The target was profilin from Aspergillus.

Target sequence: MSWQDYVDHQLLEQGLAHAAFIGEDLGVWASSKDYNLSREERQAMFDAFQDPNKLYESGLDLAGQHFDPIAADDRIVKVGKENNGAMLVRMKGFIIMGEYGALAPAQAQYFINKVVDHLTAGGY

Starting antibody Fv, numbered sequentially along each chain: VH: QVQLVQSGAEVKKPGASVKVSCKGSGYHFRLHDLHWVRQAPGQRLEWIGEIIIAKREAKYNQKFKGRVTLTVDISASTAYMELSSLRSEDTAVYYCARVSLLPYVKAYDIWGQGTLVTVSS VL: DVVMTQSPLSLPVTPGEPASISCRSSQSIEFNGIVNFLNWYLQKPGQSPQLLIYGASNRASGVPDRFSGSGSGTDFTLKISRVEAEDVGVYYCMQTFQEPFTFGQGTKVEIK

This is the structural model for those sequences.
């Protein structure tokens, strides 16, 4: 299963609005169509895991939308706005992220976690 | 090391109040929610309430509403549970527990060591 | 309130043998046919509870693979494939679907 197959079939088909896999070099390994994460936005994702206090102070911008901090540690970041939210998961060498859209947060997070579990079992 | 350290055991008379502290260390205290749970001798665990630390907002089990207050001092990385109008039935071990960031359930991944509160005349 | 009912309440086991613990909820704790808001904890003698299983079937970090969870809706099971001496204690299920969050009565697992 390719990185793009995870985005397309394990996340977007399940109802998430957007998803992406972002490498530590800030390369986009996979992304939903027309999801324009700027280089600054991708850097801020990695910075949030390094210093969650910065996340708490400023939140995250994702494809030009501002999201407020909800929760964070060195592995998981959750952000939100009215009727939307996102979860980021820090893997070895990359980040998986999903923007929920209208999908309930618990459902969106469930599907993201299934992808994380599958990749972790595969050695990532 | 991530841990929650609670204040020591307390002995109280009926009608008094108790305030239990819970200090978090080894993690970003304000970025995890904290719940309070108690266990009376030989009884099941019982949920008291939660505090959303970043917002300083608490929700309570209605069983305790009016008698319990959850607060936090973010600069001291310490949460507090105050229970008033104590009765003998409030004799229990009181726990604070950190909510895991596990993606879709509110699971408690770190627990305090517990604080025994004994209410006797 | 959602009532959580465990059975058995006491479970003596011989080391190396399997154990199975049932937890039933008074109403469904399944969200949208997918997510089950059911967690399992172990309270070893003299210790605070520790997380074993979250979301009905997912092992928490560091939990041995002899522990497994299953079920959905109103019926849930925790299994220990081969009980070891360190597994003694009281096992609790907990629902987080609806406030107030509630625990089962506990199942005391002991060696004998």
């Amino acid at each position: 299963m390719s990185w793009q197959d995870y985005v397309d079939h394990q996340l977007l088909e399940q109802g998430l609005a957007h998803a992406a896999f972002i490498g530590e070099d800030l390369g986009v390994w996979a992304s939903s169509k027309d999801y324009n994460l700027s280089r600054e936005e991708r850097q801020a994702m990695f910075d949030a895991f390094q210093d969650p206090n910065k996340l708490y102070e400023s939140g995250l911008d994702l494809a030009g939308q501002h999201f407020d901090p909800i929760a964070a540690d060195d592995r998981i970041v959750k952000v939100g706005k009215e009727n939307n939210g996102a979860m980021l998961v820090r893997m070895k060498g990359f980040i998986i992220m999903g923007e929920y859209g209208a999908l309930a947060p618990a459902q969106a997070q469930y599907f993201i976690n299934k992808v994380v579990d599958h990749l972790t079992a595969g050695g990532y | 090391q991530v841990q929650l350290v609670q204040s020591g055991a307390e002995v109280k008379k009926p009608g008094a109040s108790v305030k239990v502290s819970c200090k978090g260390s080894g993690y970003h205290f304000r970025l995890h929610d904290l719940h309070w749970v108690r266990q009376a001798p030989g009884q099941r665990l019982e949920w008291i309430g939660e505090i959303i630390i970043a917002k300083r907002e608490a929700k309570y089990n209605q069983k305790f509403k009016g008698r319990v207050t959850l607060t936090v001092d973010i600069s001291a990385s310490t949460a507090y549970m105050e229970l008033s109008s104590l009765r003998s039935e409030d004799t229990a071990v009181y726990y604070c527990a950190r909510v895991s960031l596990l993606p879709y359930v509110k699971a408690y991944d770190i627990w305090g060591q517990g604080t025994l509160v004994t209410v006797s005349s | 309130d959602v009532v959580m009912t465990q059975s058995p309440l006491s479970l003596p086991v011989t080391p190396g043998e399997p154990a199975s613990i049932s937890c039933r909820s008074s109403q469904s704790i399944e969200f949208n046919g997918i997510v089950n808001f059911l967690n399992w904890y172990l309270q070893k003698p003299g210790q605070s509870p520790q997380l074993l299983i979250y979301g009905a079937s997912n092992r928490a970090s560091g939990v041995p693979d002899r522990f497994s969870g299953s079920g959905s809706g109103t019926d849930f099971t925790l299994k220990i494939s081969r009980v070891e001496a360190e597994d003694v204690g009281v096992y609790y299920c907990m629902q987080t679907f609806q406030e107030p969050f509630t625990f089962g009565q506990g199942t005391k697992v002991e060696i004998k």

All structures and binding effects were computed rather than measured.

## Trial 1: Light-chain Asn32→Leu + Tyr54→Gln

Light-chain Asn32, in CDR-L1, lay against target Gln107 and hydrogen-bonded to it, while framework Tyr54 grazed target Asn113. Together the replacements were predicted to make the antibody bind far worse, and the starting design remained the parent sequence. No reliable pose emerged. Leucine cannot reproduce the amide's hydrogen bond, which may have mattered, but neither replacement was tested alone.

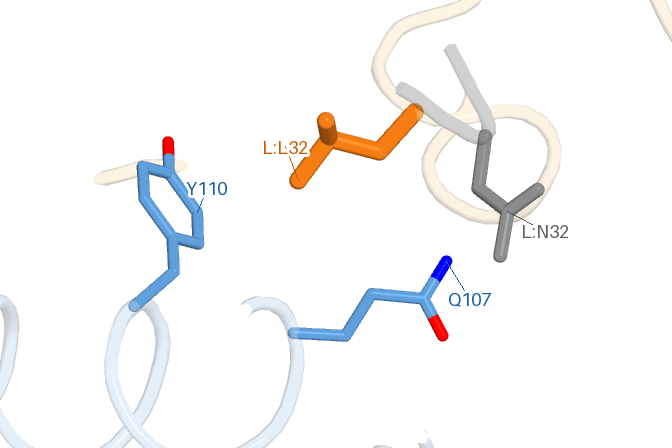
Light-chain Asn32→Leu, with the old side chain in gray, the new one in orange, and target Gln107 and Tyr110 in blue. These views use one predicted model apiece and draw its polar contacts as dashes; the discussion ignores those that don't recur across predictions.

## Trial 2: Heavy-chain Leu101→Ile + Tyr104→Leu

In CDR-H3, heavy-chain Leu101 touched target Ala71, Ala72, Asp73 and Ile76, and heavy-chain Tyr104 lay along a target helix at Ala106, Gln109, Tyr110 and Asn113. Introducing the pair greatly decreased predicted affinity, and it was dropped. The antibody could not be placed with confidence. Earlier branching at 101, loss of the broad ring at 104, or both could have spoiled the fit.

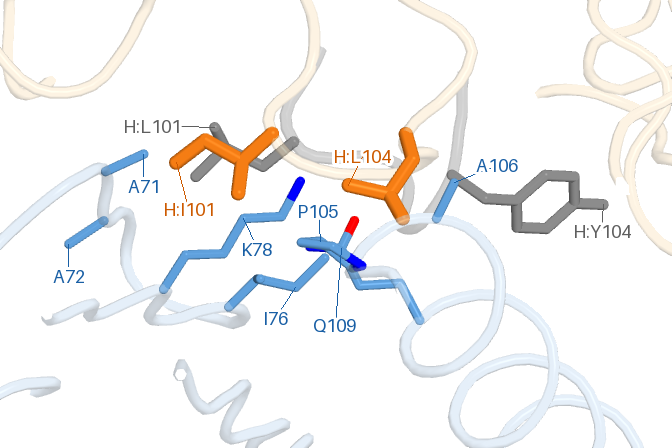
Heavy-chain Leu101→Ile + Tyr104→Leu, superposed on the parent pose, with target Ala71, Ala72, Ile76, Ala106 and Gln109.

## Trial 3: Heavy-chain Leu31→Gln

Heavy-chain Leu31, in CDR-H1, nestled among target Pro52, Tyr56 and Ala72. According to the prediction, the glutamine variant bound far worse than the parent sequence, which was retained. Its pose was uncertain, but an amide probably suited this nonpolar patch poorly, since burying one costs hydrogen bonds to water.

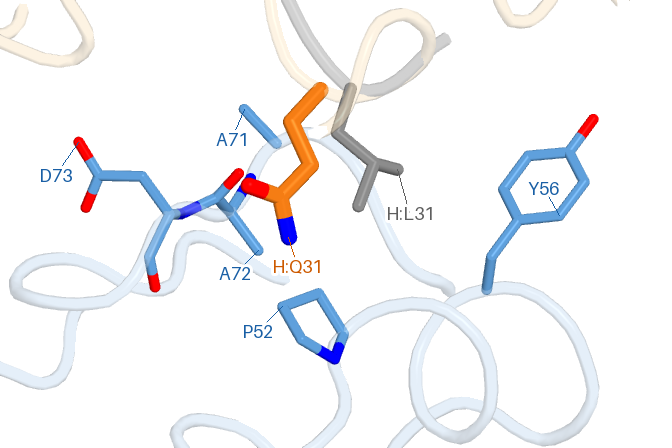
Heavy-chain Leu31→Gln, superposed on the parent pose, with target Pro52, Tyr56 and Ala72.

## Trial 4: Light-chain Phe37→Arg

Light-chain Phe37, in CDR-L1, made only glancing contact with target Ala106. Modelled binding with arginine was much looser, and phenylalanine stayed. There was no dependable pose, and so slight an original contact hardly explained the loss. The ring may have supported neighbouring loops, or a charge may have been unwelcome there.

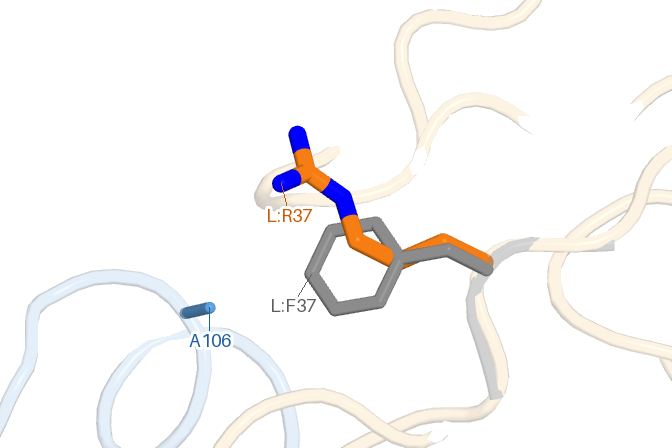
Light-chain Phe37→Arg, superposed on the parent pose, with target Ala106.

## Trial 5: Heavy-chain Arg30→Leu

Heavy-chain Arg30, in CDR-H1, rested against target Tyr56. The antibody bearing leucine fell far short of the parent sequence in the prediction and was set aside. Its contacts could not be assigned. Leucine may have lacked the reach or polarity of arginine, whose flat, charged tip can associate with aromatic rings.

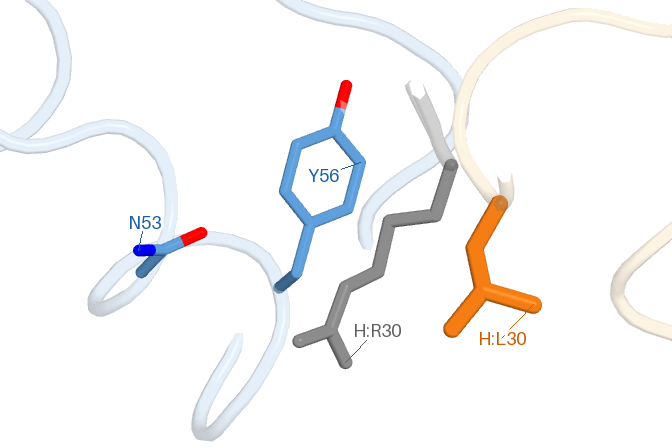
Heavy-chain Arg30→Leu with target Asn53 and Tyr56.

## Trial 6: Heavy-chain Arg30→Phe

The same arginine beside target Tyr56 was changed to phenylalanine. This replacement also made computed binding far worse and was not kept. Again no trustworthy pose resulted. With both an aliphatic and an aromatic residue disfavored, hydrophobic bulk seemed no substitute for arginine's length, charge or hydrogen-bond donors.

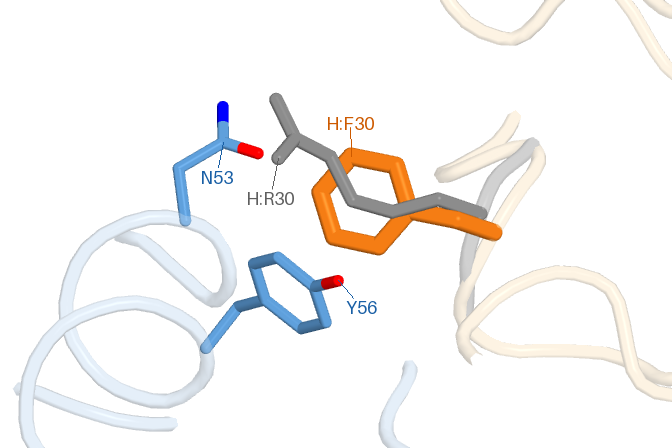
Heavy-chain Arg30→Phe, superposed on the parent pose, with target Asn53 and Tyr56.

## Trial 7: Heavy-chain Ala54→Ile

Heavy-chain Ala54, in CDR-H2, touched target Tyr56 and formed a backbone hydrogen bond to it. Introducing isoleucine greatly increased predicted affinity, and the variant became the parent sequence. The hydrogen bond disappeared, but the side chain now spanned target Tyr56 and Pro69. Covering more of this nonpolar surface probably outweighed the lost bond.

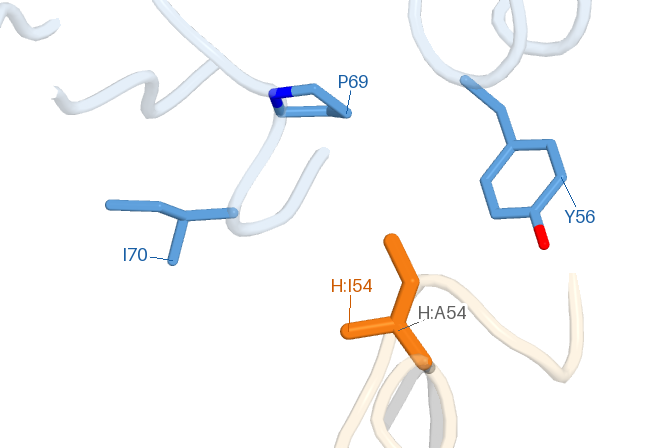
Heavy-chain Ala54→Ile with target Tyr56, Pro69 and Ile70.

## Trial 8: Heavy-chain Leu102→Thr + light-chain Phe31→Tyr

Heavy-chain Leu102, in CDR-H3, brushed target Lys78, while light-chain Phe31, in CDR-L1, lay against target Ala104 and Gln107. According to the prediction, the double variant bound far better than the parent sequence, and both replacements were carried forward.

Heavy-chain Thr102 hydrogen-bonded to target Arg75 and, through its backbone, to Asn113. Light-chain Tyr31 kept only the Ala104 contact. Elsewhere in the heavy chain, Arg30 gained a hydrogen bond to target Tyr56, Leu31 gained contact with target Ala71 and Ala72, and Pro103 eased away from target Gln109 and Asn113. A small polar residue plausibly suited the surroundings of position 102 better than leucine, although the two replacements' contributions could not be separated.

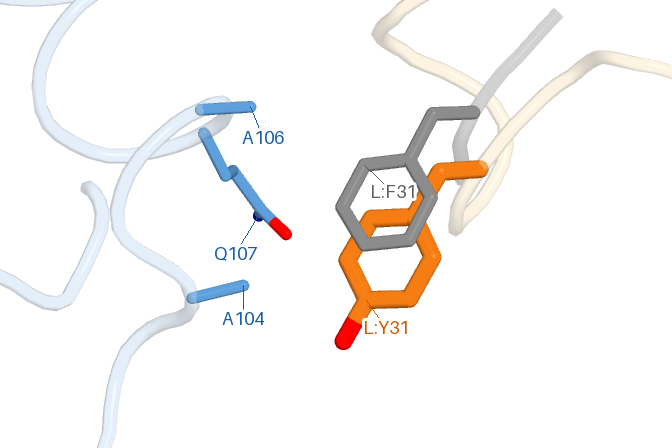
Light-chain Phe31→Tyr with target Ala104, Ala106 and Gln107.

## Trial 9: Heavy-chain Thr102→Ile

Heavy-chain Thr102, bonded to target Arg75 and Asn113, was exchanged for isoleucine, which is also β-branched. Binding was expected to be much looser, so threonine stayed. Isoleucine touched target Ile76 but made neither hydrogen bond. Heavy-chain Arg30 switched its bond from target Tyr56 to Asn53, and light-chain Ile34 and Val35 lost contact with target Gln107 and Ala106, respectively. Threonine's value therefore seemed to lie in its hydroxyl or small size, both missing from leucine and isoleucine.

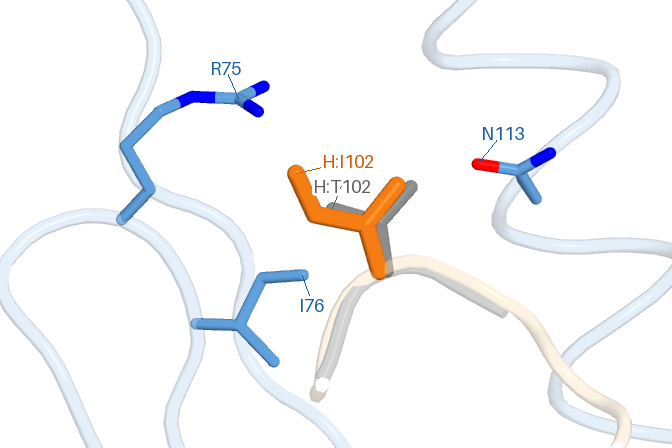
Heavy-chain Thr102→Ile with target Arg75, Ile76 and Asn113.

## Trial 10: Heavy-chain His28→Asn

Heavy-chain His28, in CDR-H1, leaned on target Pro52. The antibody bearing asparagine underperformed the parent sequence in the calculation and was dropped. Asparagine hydrogen-bonded to target Asn53 instead, and heavy-chain Arg30 again moved its bond from target Tyr56 to Asn53. The ring's contact with proline was perhaps worth more than a hydrogen bond made in competition with water.

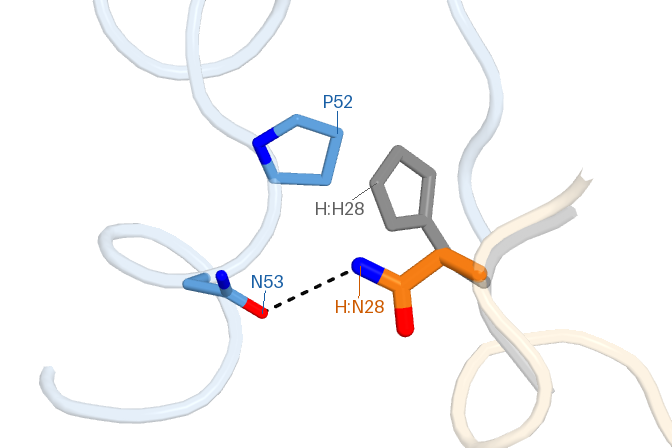
Heavy-chain His28→Asn with target Pro52 and Asn53.

## Trial 11: Heavy-chain Pro103→Leu + light-chain Asn32→Thr

Heavy-chain Pro103, in CDR-H3, skimmed target Lys78 and Gln109, while light-chain Asn32 hydrogen-bonded to target Gln107. The pair made predicted binding far worse, and neither was kept. Both new residues preserved those local contacts, but other heavy-chain interactions lapsed: Leu101 with target Ile76, Thr102 with target Arg75, and Tyr104 with target Ala106. Heavy-chain Thr102 now touched target Ile76. The bulkier leucine may have displaced CDR-H3, though a cost from the light-chain replacement could not be excluded.

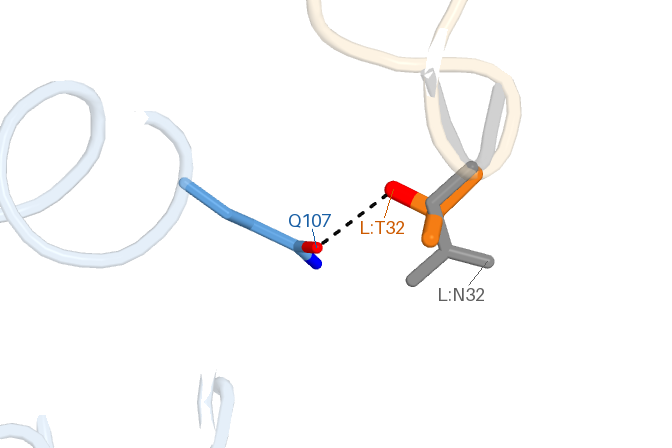
Light-chain Asn32→Thr with target Gln107.

## Trial 12: Light-chain Ile34→Leu + Tyr54→Ile

Light-chain Ile34, in CDR-L1, fitted against the target helix at Gln107, Tyr110 and Phe111, and framework Tyr54 just reached target Asn113. Introducing both replacements sharply decreased computed affinity, leaving the parent sequence in place. No convincing pose was found. The helix may have required isoleucine's particular shape, but loss of light-chain Tyr54, shared with trial 1, was another possible cause.

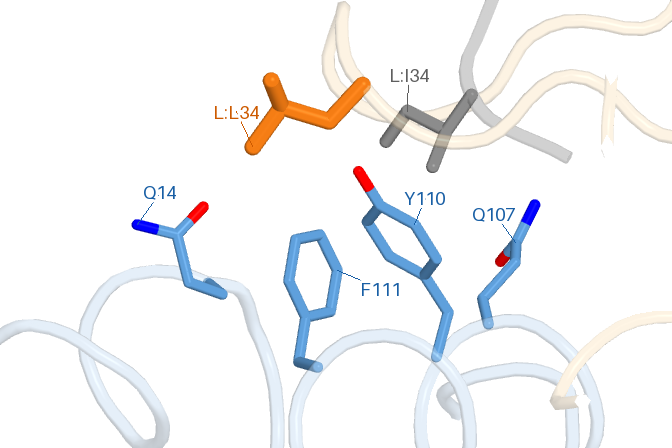
Light-chain Ile34→Leu with target Gln14, Gln107, Tyr110 and Phe111.

## Trial 13: Light-chain Asn32→Arg + Phe37→Ser

Light-chain Asn32 held its hydrogen bond to target Gln107, and light-chain Phe37 by now sat against target Ala106. According to the prediction, the variant bound far worse than the parent sequence, and it was discarded. Its placement was unresolved. Arginine may have been too long for the amide's site, or serine may have left a gap where the ring had been.

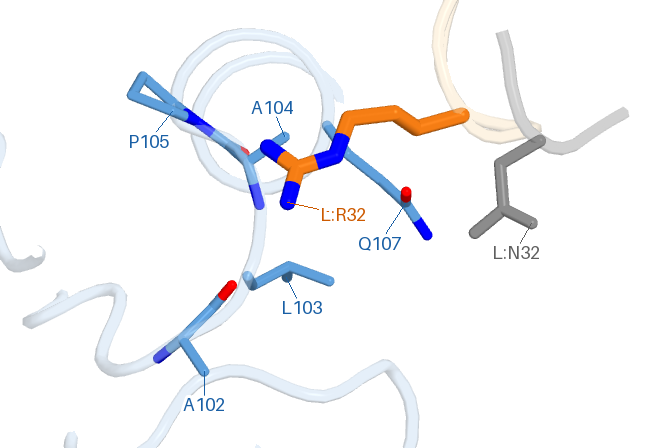
Light-chain Asn32→Arg, superposed on the parent pose, with target Ala102, Leu103, Ala104, Pro105 and Gln107.

## Trial 14: Heavy-chain Pro103→Ala

Heavy-chain Pro103, in marginal contact with target Lys78 and Gln109, was changed to alanine. Modelled binding was tighter than for the parent sequence, and the replacement was kept. Alanine itself touched little, but the backbones of heavy-chain Leu101 and Thr102 gained hydrogen bonds to target Gln109. Removing proline's constraint without adding leucine's bulk probably let the loop settle. Heavy-chain Arg30 also traded its bond to target Tyr56 for one to Asn53, a switch that had accompanied losses too and so explained little.

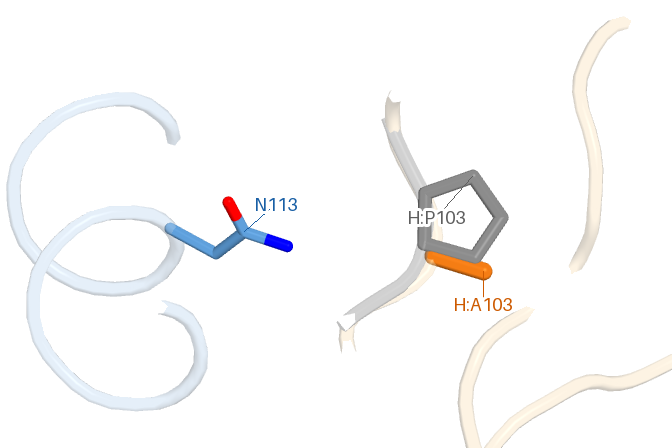
Heavy-chain Pro103→Ala with target Asn113.

## The resulting design

The best design carried heavy-chain Ala54→Ile + Leu102→Thr + Pro103→Ala and light-chain Phe31→Tyr. It was predicted to bind far better than the start, through a confidently modelled interface.

Final sequence: VH: QVQLVQSGAEVKKPGASVKVSCKGSGYHFRLHDLHWVRQAPGQRLEWIGEIIIIKREAKYNQKFKGRVTLTVDISASTAYMELSSLRSEDTAVYYCARVSLTAYVKAYDIWGQGTLVTVSS VL: DVVMTQSPLSLPVTPGEPASISCRSSQSIEYNGIVNFLNWYLQKPGQSPQLLIYGASNRASGVPDRFSGSGSGTDFTLKISRVEAEDVGVYYCMQTFQEPFTFGQGTKVEIK

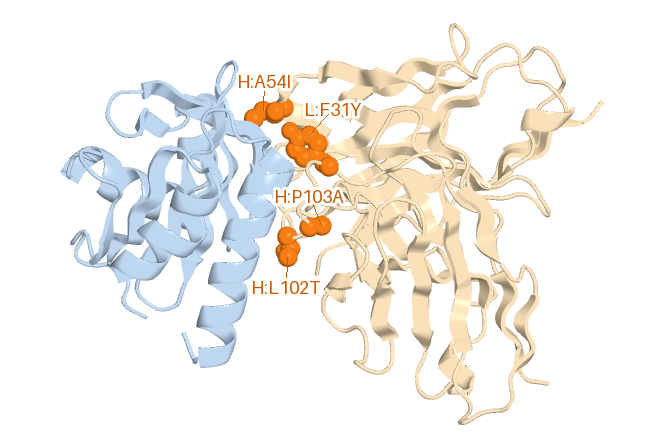
The final complex, with the target in pale blue, the antibody in pale orange and side chains that differ from the start as orange spheres.

Against the target surface formed by Pro52, Tyr56, Pro69, Ala71, Ala72 and Ile76, the predictions favored aliphatic side chains at heavy-chain 31, 54 and 101, flanked by a histidine ring at 28 and arginine at 30. Small residues, threonine at heavy-chain 102 and alanine at 103, appeared to let the CDR-H3 backbone bond to target Gln109 and Asn113. Along the target stretch from Ala104 to Phe111, the favored design presented aromatic heavy-chain Tyr104 and light-chain Tyr31 and Phe37, branched light-chain Ile34 and Val35, and the amide of light-chain Asn32 for target Gln107. Most of these last positions were never varied alone.

The predictions disfavored hydrophobic residues at heavy-chain 30 and 102, amides at heavy-chain 28 and 31, and arginine at light-chain 37. They also argued against assuming that a residue with little target contact could be replaced freely.